Mutating an antibody Fv against bacterial RuvA

The starting design was an antibody Fv modelled against RuvA, a bacterial DNA replication and repair protein.

Target sequence: MLNIRAPHVWIVRVQGESMRDAGIYDGGVLIVDRSITARTGQIVLAYVDNQPLVKRLAKAPDDRWLLESAHPDYKTITPDQYGSIDVFGVVTWDLTKHVR

Starting design: VH: QVQLVQSGGEVKKPGASVKVSCKASGYIFTEDGVSWVRQAPGQGLEWMGWILPEFGLTNYEQKFQGRVTMTTDTSTGTAYMELRSLTSDDTAVYYCARKLLFIVDGPPNGGMDVWGQGTTVTVSS VL: DIQLTQSPDSLAVSLGERATINCKSSQSLSYGPGNINGLAWYQQKPGQPPKLLIYWASRRASGVPDRFSGSGSGTDFTLTISSLQAEDVAVYYCQQDYSQPYTFGGGTKVDIK

Computed backbone of the complex, before any changes:
Amino acid sequence: MLNIRAPHVWIVRVQGESMRDAGIYDGGVLIVDRSITARTGQIVLAYVDNQPLVKRLAKAPDDRWLLESAHPDYKTITPDQYGSIDVFGVVTWDLTKHVR
Amino acid sequence: QVQLVQSGGEVKKPGASVKVSCKASGYIFTEDGVSWVRQAPGQGLEWMGWILPEFGLTNYEQKFQGRVTMTTDTSTGTAYMELRSLTSDDTAVYYCARKLLFIVDGPPNGGMDVWGQGTTVTVSS
Amino acid sequence: DIQLTQSPDSLAVSLGERATINCKSSQSLSYGPGNINGLAWYQQKPGQPPKLLIYWASRRASGVPDRFSGSGSGTDFTLTISSLQAEDVAVYYCQQDYSQPYTFGGGTKVDIK
Repeated sequence: MLNIRAPHVWIVRVQGESMRDAGIYDGGVLIVDRSITARTGQIVLAYVDNQPLVKRLAKAPDDRWLLESAHPDYKTITPDQYGSIDVFGVVTWDLTKHVR
Repeated sequence: QVQLVQSGGEVKKPGASVKVSCKASGYIFTEDGVSWVRQAPGQGLEWMGWILPEFGLTNYEQKFQGRVTMTTDTSTGTAYMELRSLTSDDTAVYYCARKLLFIVDGPPNGGMDVWGQGTTVTVSS
Repeated sequence: DIQLTQSPDSLAVSLGERATINCKSSQSLSYGPGNINGLAWYQQKPGQPPKLLIYWASRRASGVPDRFSGSGSGTDFTLTISSLQAEDVAVYYCQQDYSQPYTFGGGTKVDIK
């Protein structure tokens, strides 16, 4: 159920193609829920080295986060490639308007 | 130049409704939100709610829920705020403002960066 | 809902002197590693709509003079006017855009002493 009234829900716009194969397109709108504890397999908005990114979470063998793209030209970001990560919230919906 | 131009002032009786328009120009209307803020005489600013025009998504402050409707006409780039069941406590200047949407992996921006000139609504018997 | 408490309610500052306005939030407004807080400052002169001065607690909006600066993080925020000018006589509001509803502070009136 799409719910944008809750205080822990954020509405953000995305730029780029790295999550295209998960149905998240350039210029799309995401509904981000900060009350959900992030888990493996979920798509999140995260701050990686203080930069906001939208990626799918996975776990490395050492329990640190891997950040997976959904596009063949974008590689998984591994823990040795970032200094810090802060998962902001879990993407629950993406919205793309096809009729203007 | 980004601009929001509001409809003219109105005098209403208690129990009536008012619909304020806000015409946007100089930017892509569907890319950002429109917030509505009011200010009673001698008082501070009060956020009423906002609308994201691209999808018609709205969020209203609880005290206005059930009395307010925010809509847009994307073909004209115009936002509307209708407030129903008016009382004298609704006497205020009503502002529209562009609410910048956070863009993941985009340039920094924020706040309500462009405001309309305000519309005075007076509710008197 | 997040409450914002501004202090003082009013202040008078001599022309060319520093004015300091505080805004305290009932909850943290930090939404990223240390640098980003969902707090904005607006200036409103009599008979005019508000004007955005500062967003993300510390970033000046386009066209805003350098004498305006914002600082603070978490729950405690400050707007500073380093050298008050005559045109700075106004009411100043903080607003949070961290969590809906996007509430305003009560305002601080700044006058010349």

Numbering is sequential along each chain; binder residues are marked VH or VL, and unmarked residues are the target's. All structures and outcomes here were computed by structure prediction, not measured.

CDR-H3 lay along a target strand, with VH F102 and VH V104 hydrogen-bonding backbone to backbone with R13. VH V104 also nestled among V12, L45, P52 and V54. In CDR-H2, VH W50 met I11, VH E54 formed a salt bridge with R13, and VH F55 covered V29 and L95 through K97. VL Y31 rested against W10, Y47 and F88. Each variant was compared with its parent, the best design up to that point.

VH L57I + VL P33S + VL I36L ranked lower than the starting design. VH I57 kept I4 but lost L2. VL S33 traded proline's packing, including that on Y47, for hydrogen bonds to N50 and D86, while VL L36 still met Y47. Lost nonpolar contact may have outweighed the new bonds.

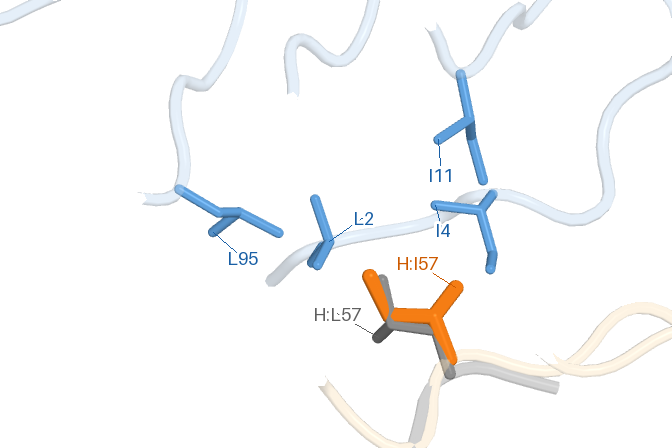
VH L57I near target L2, I4, I11 and L95, with the old side chain gray, the new one orange and target residues blue. The close-ups each come from a single predicted structure, whose polar contacts are dashed; the text counts only contacts that most of the models share.

VH L101W + VL Y31F + VL S99G was predicted to bind worse. The tryptophan extended beyond R13 to I11, V12 and V29, and VL F31 retained the tyrosine's aromatic partners. Glycine, lacking serine's hydroxyl, lost the hydrogen bond to the P7 backbone. Broader contact at one site did not ensure a better whole.

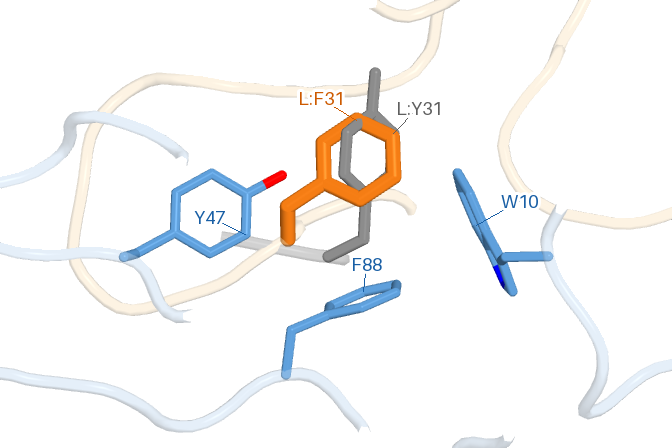
VL Y31F beside target W10, Y47 and F88.

VH F102D + VL P33G + VL I36P was predicted to be neutral. Aspartate gave up the ring's contacts with V12 and P52 but preserved the backbone bond to R13. VL G33 only grazed D86, and VL P36 stayed against Y47. New hydrogen bonds elsewhere, including VH D105 to S18 and P52, may have compensated.

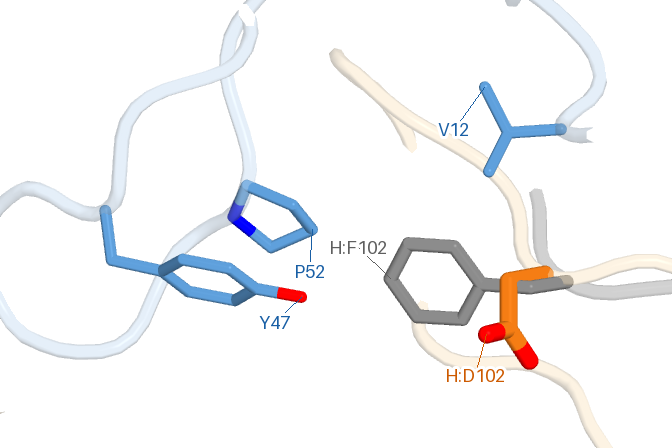
VH F102D with target V12, Y47 and P52.

VH E31K + VH D105S came out ahead in the prediction and became the parent. VH K31 kept the backbone hydrogen bond to R13 despite the charge reversal. VH D105 had only brushed Q15 and P52, whereas serine made a backbone hydrogen bond to Q15. That may have secured CDR-H3, though neither mutation was tested alone.

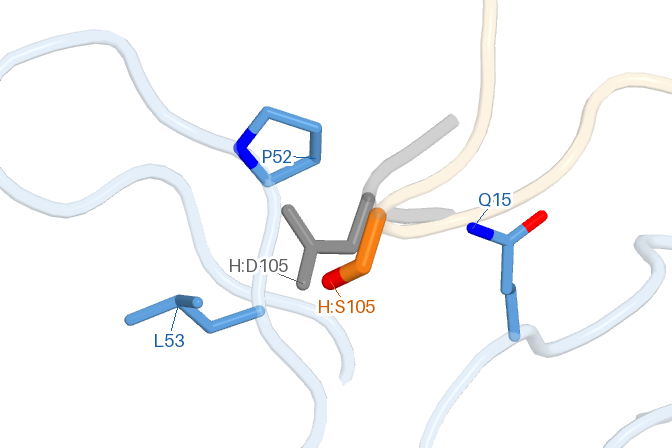
VH D105S near target Q15, P52 and L53.

VH F55H + VH F102L was predicted to be deleterious. The smaller, more polar histidine held V29 and L95 but released T96 and K97, plausibly a poorer cover for this patch. VH L102 kept V12 and the R13 backbone bond while exchanging P52 for W10. The recently gained bond from VH S105 to Q15 also disappeared.

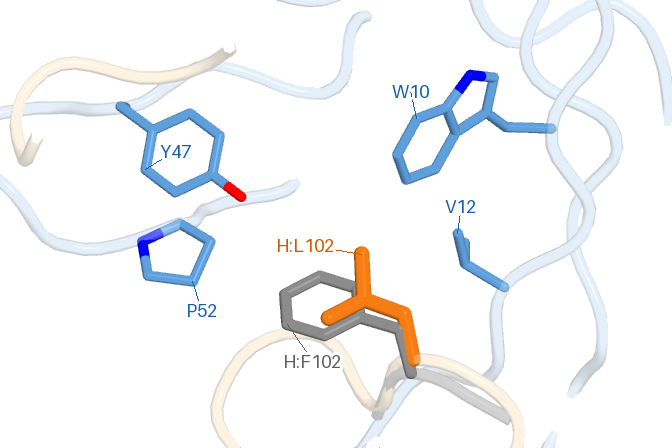
VH F102L among target W10, V12, Y47 and P52.

The single mutation VL D97R ranked lower. The aspartate had no consistent target contact, and arginine merely skimmed W10. Farther away, some contacts formed while VH F55 lost T96, VH I103 lost R13 and VH V104 lost V12. The bulky, oppositely charged residue may therefore have acted indirectly, by shifting the loops.

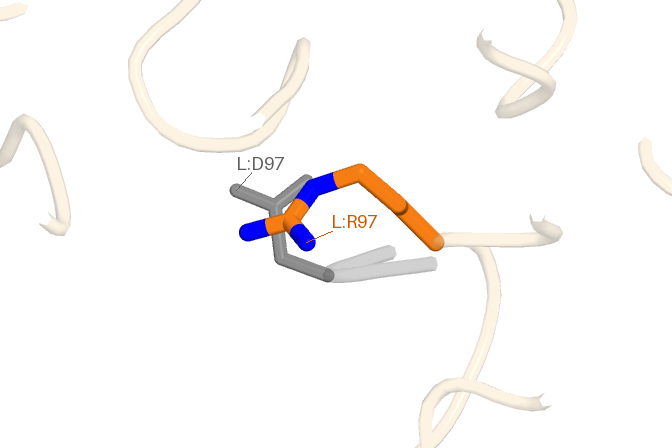
VL D97R, with no target residue close enough to draw.

VH L52F + VH I103S + VL Y31W came out behind in the prediction. VH F52 turned a glancing contact with V29 into packing, and VL W31 added L45 to W10 and F88. However, the small serine no longer packed against R13, VH F102 lost P52, and VH S105 lost its Q15 bond. Loosening of CDR-H3 may have outweighed the aromatic gains.

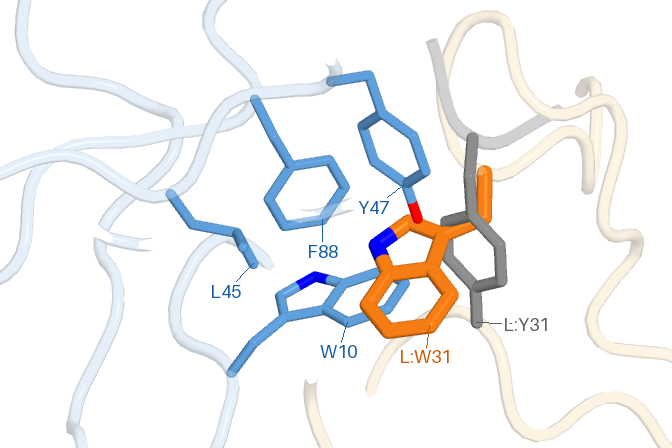
VL Y31W with target W10, L45, Y47 and F88.

VH L52Y + VH G106L + VL G32T was predicted to bind far worse. The tyrosine gained a hydrogen bond to R13 and packing on V29, VH L106 pressed against Q15, and VL T32 remained peripheral. Yet both VH V104 and VH S105 lost their backbone bonds to Q15. Glycine permits backbone shapes that other residues resist, so replacing VH G106 may have distorted the loop.

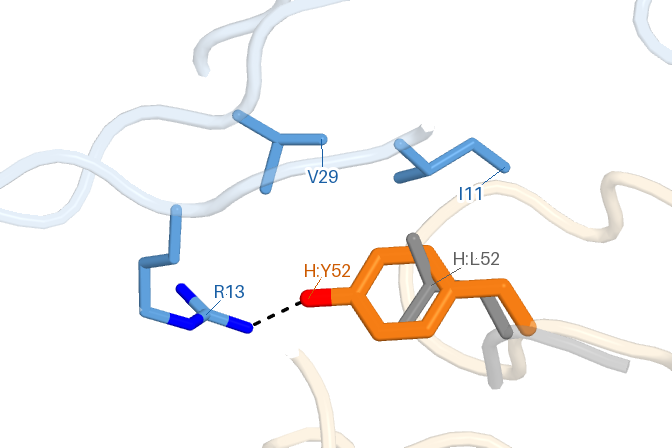
VH L52Y near target I11, R13 and V29.

VH W50Y + VH G106Y also ranked far lower. In the parent, the tryptophan lay against I11 and the glycine scarcely reached Q15. The variant could not be placed reliably on the target, so no new contacts could be read. A second large drop with VH G106 replaced cast suspicion on bulk there, although shrinking VH W50 could also have contributed.

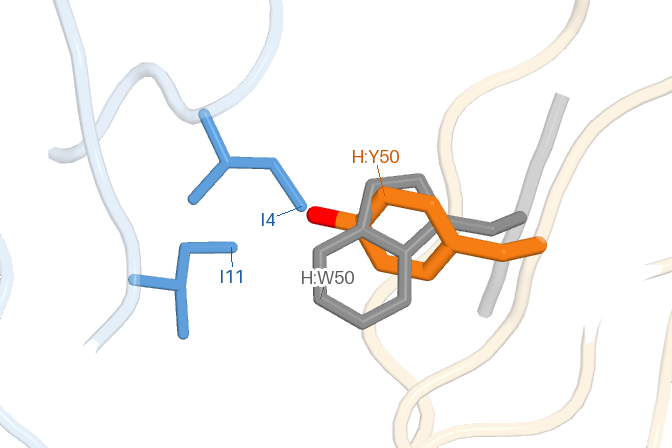
VH W50Y beside target I4 and I11.

VH I103W + VH S105L + VL G32K was predicted to bind worse. Tryptophan spread from R13 onto V14, Q15 and G27, leucine preserved the Q15 backbone bond, and the lysine found no stable partner. VH K31 now sat close to the like-charged R13, and VL P33 lost N50. Repulsion may have played a part, but the contacts gave no clear cause.

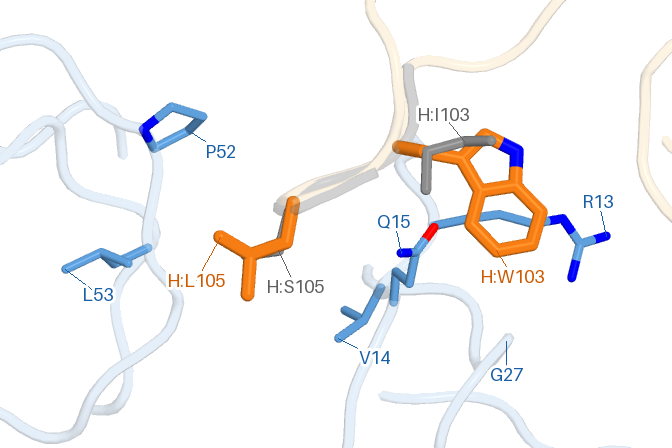
VH I103W + VH S105L with target R13, V14, Q15, G27, P52 and L53.

VH S105E was predicted to be beneficial and was carried forward. Glutamate retained serine's backbone hydrogen bond to Q15 and added packing against L53. Its longer side chain can offer methylene groups to a leucine while leaving the charged tip exposed. Because this was the only mutation, the gain could be assigned to it.

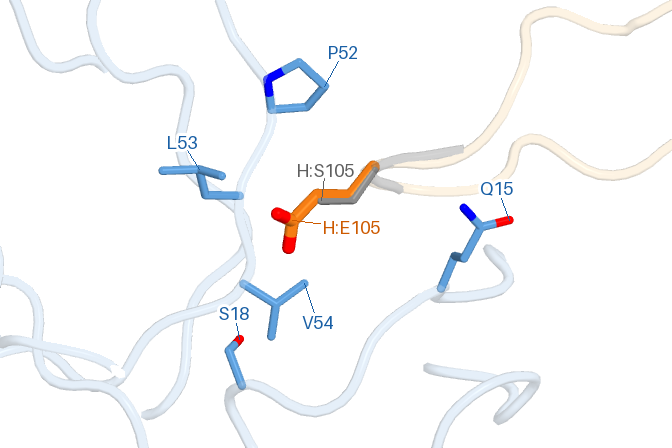
VH S105E near target Q15, S18, P52, L53 and V54.

VL I36R ranked about level with the new parent. Isoleucine had no persistent contact in that model, whereas arginine lay along Y47 and hydrogen-bonded to the N50 backbone. The cost of ordering and desolvating a long charged side chain may have cancelled these gains. The parent kept isoleucine.

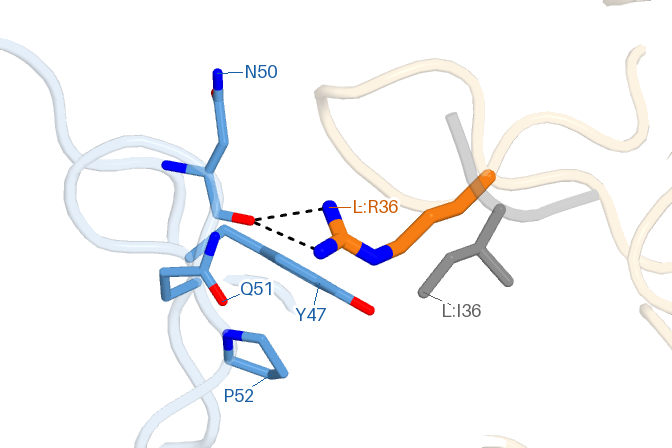
VL I36R beside target Y47, N50, Q51 and P52.

VH D32N + VH F55N came out behind in the prediction. VH N32 only just reached R13, where aspartate had made no regular contact. VH N55 reduced the phenylalanine's broad packing to faint contact with V29 and L95, and neighbouring VH E54 lost its backbone bond to K97. As with histidine earlier, a smaller polar residue seemed ill suited to this largely nonpolar patch.

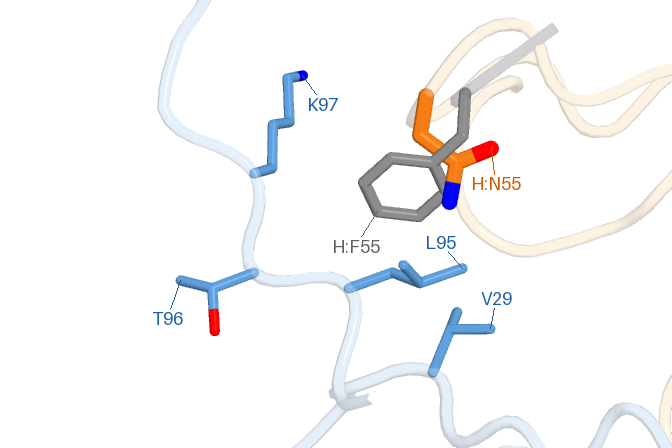
VH F55N with target V29, L95, T96 and K97.

VH L52T + VH E54D + VH V104L was predicted to be strongly deleterious. It yielded no trustworthy binding arrangement. In the parent, VH L52 had contacted V29, VH E54 had linked R13 and K97, and VH V104 had filled its hydrophobic pocket. Aspartate might have been too short for the salt bridge, or leucine too large for the pocket; these could not be separated.

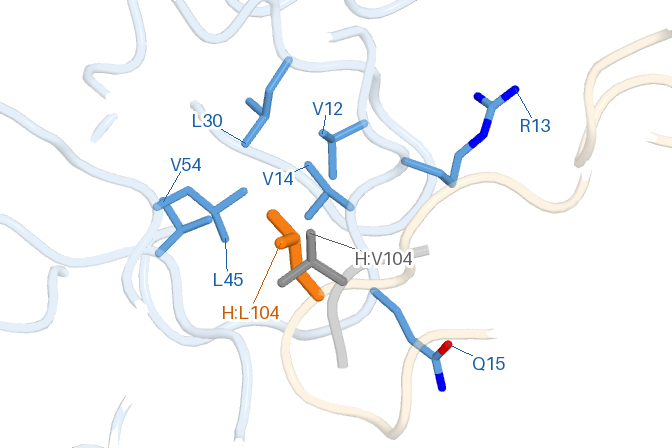
VH V104L among target V12, R13, V14, Q15, L30, L45 and V54.

VH G33F + VH T58I + VL P33R was predicted to bind better and became the parent. Phenylalanine reached I11 from a position that had made no steady contact, and VH L101 gained I11 and V12. VL R33 exchanged proline's Y47 contact for packing on S84 and the acidic D86, plus a hydrogen bond to the I85 backbone. VH I58, like threonine, hardly met I4. Some contacts were lost, including the VH V104 bond to Q15, but fuller burial of I11 plausibly helped.

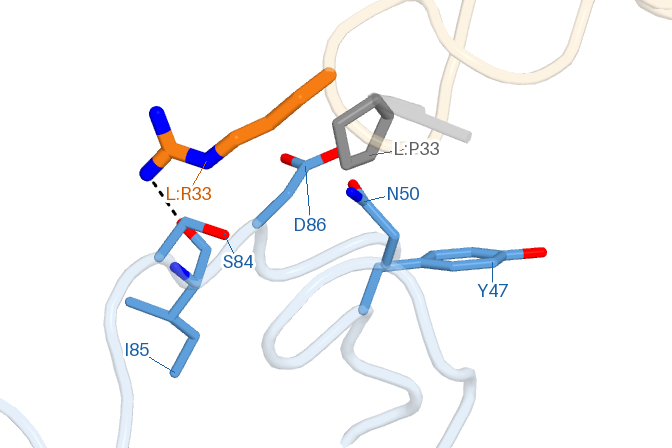
VL P33R near target Y47, N50, S84, I85 and D86.

VL S99D made little difference to the prediction and was not kept. Serine's hydrogen bond to the P7 backbone gave way to packing on P7 and a salt bridge with R34. This looked like an even exchange of one polar interaction for another.

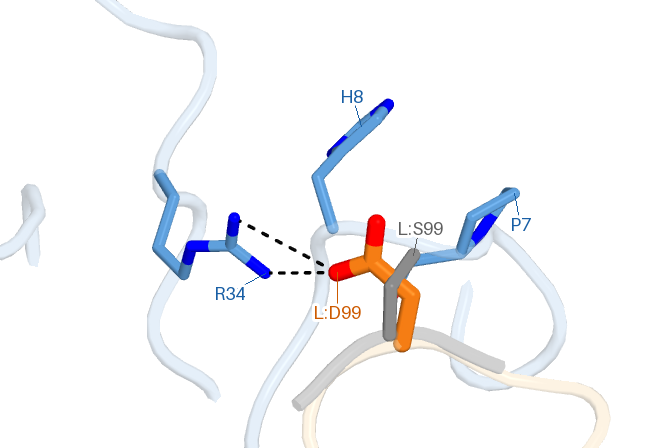
VL S99D with target P7, H8 and R34.

VH F102L + VL R33G + VL I36N was predicted to be neutral, leaving the parent in place. Leucine lost P52 but held V12 and the R13 backbone bond. VL G33 replaced arginine's contacts with a backbone bond to D86, and VL N36 loosened from Y47. VH V104 regained its Q15 bond, perhaps compensating. This result suggested that VL R33 was dispensable, and that VH F55H was the likelier liability when it accompanied VH F102L earlier.

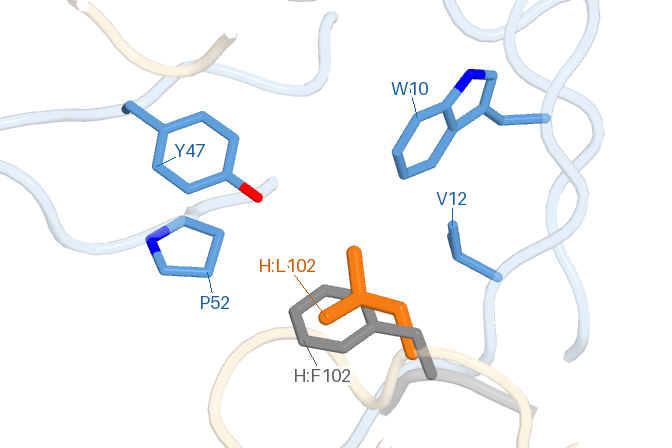
VH F102L beside target W10, V12, Y47 and P52.

The best design overall carried VH E31K + VH G33F + VH T58I + VH D105E + VL P33R. It was predicted to bind far better than the start, with a confidently modelled interface.

Final design: VH: QVQLVQSGGEVKKPGASVKVSCKASGYIFTKDFVSWVRQAPGQGLEWMGWILPEFGLINYEQKFQGRVTMTTDTSTGTAYMELRSLTSDDTAVYYCARKLLFIVEGPPNGGMDVWGQGTTVTVSS VL: DIQLTQSPDSLAVSLGERATINCKSSQSLSYGRGNINGLAWYQQKPGQPPKLLIYWASRRASGVPDRFSGSGSGTDFTLTISSLQAEDVAVYYCQQDYSQPYTFGGGTKVDIK

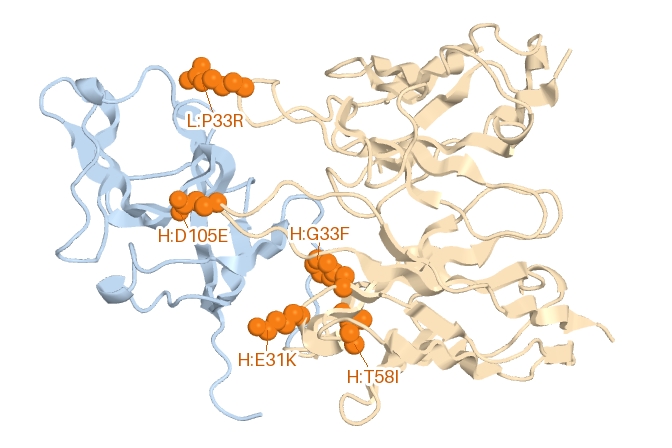
The whole final complex, with the target pale blue, the binder pale orange and side chains that differ from the start as orange spheres.

Against this target, the predictions favored a CDR-H3 that pairs with the R13 and Q15 backbone, with valine at VH 104 in the hydrophobic pocket, glutamate at VH 105 reaching L53, and glycine at VH 106. They favored aromatics at VH 33 and VH 50 over I11, phenylalanine at VH 55 over V29 and L95, and an intact salt bridge from VH E54 to R13. VL Y31 remained the preferred partner for W10, Y47 and F88. VH 102, VL 33, VL 36 and VL 99 each tolerated some different side chains.

The predictions argued against smaller polar residues at VH 55, bulk at VH 106, arginine at VL 97, and changing the supports at VH 52, VH 54 and VH 104 together. Apart from VL D97R, those warnings rested on combined mutations. Extra contacts from large side chains were not enough by themselves; the favored designs added contacts while preserving the R13 backbone pairing and the hydrophobic packing around it.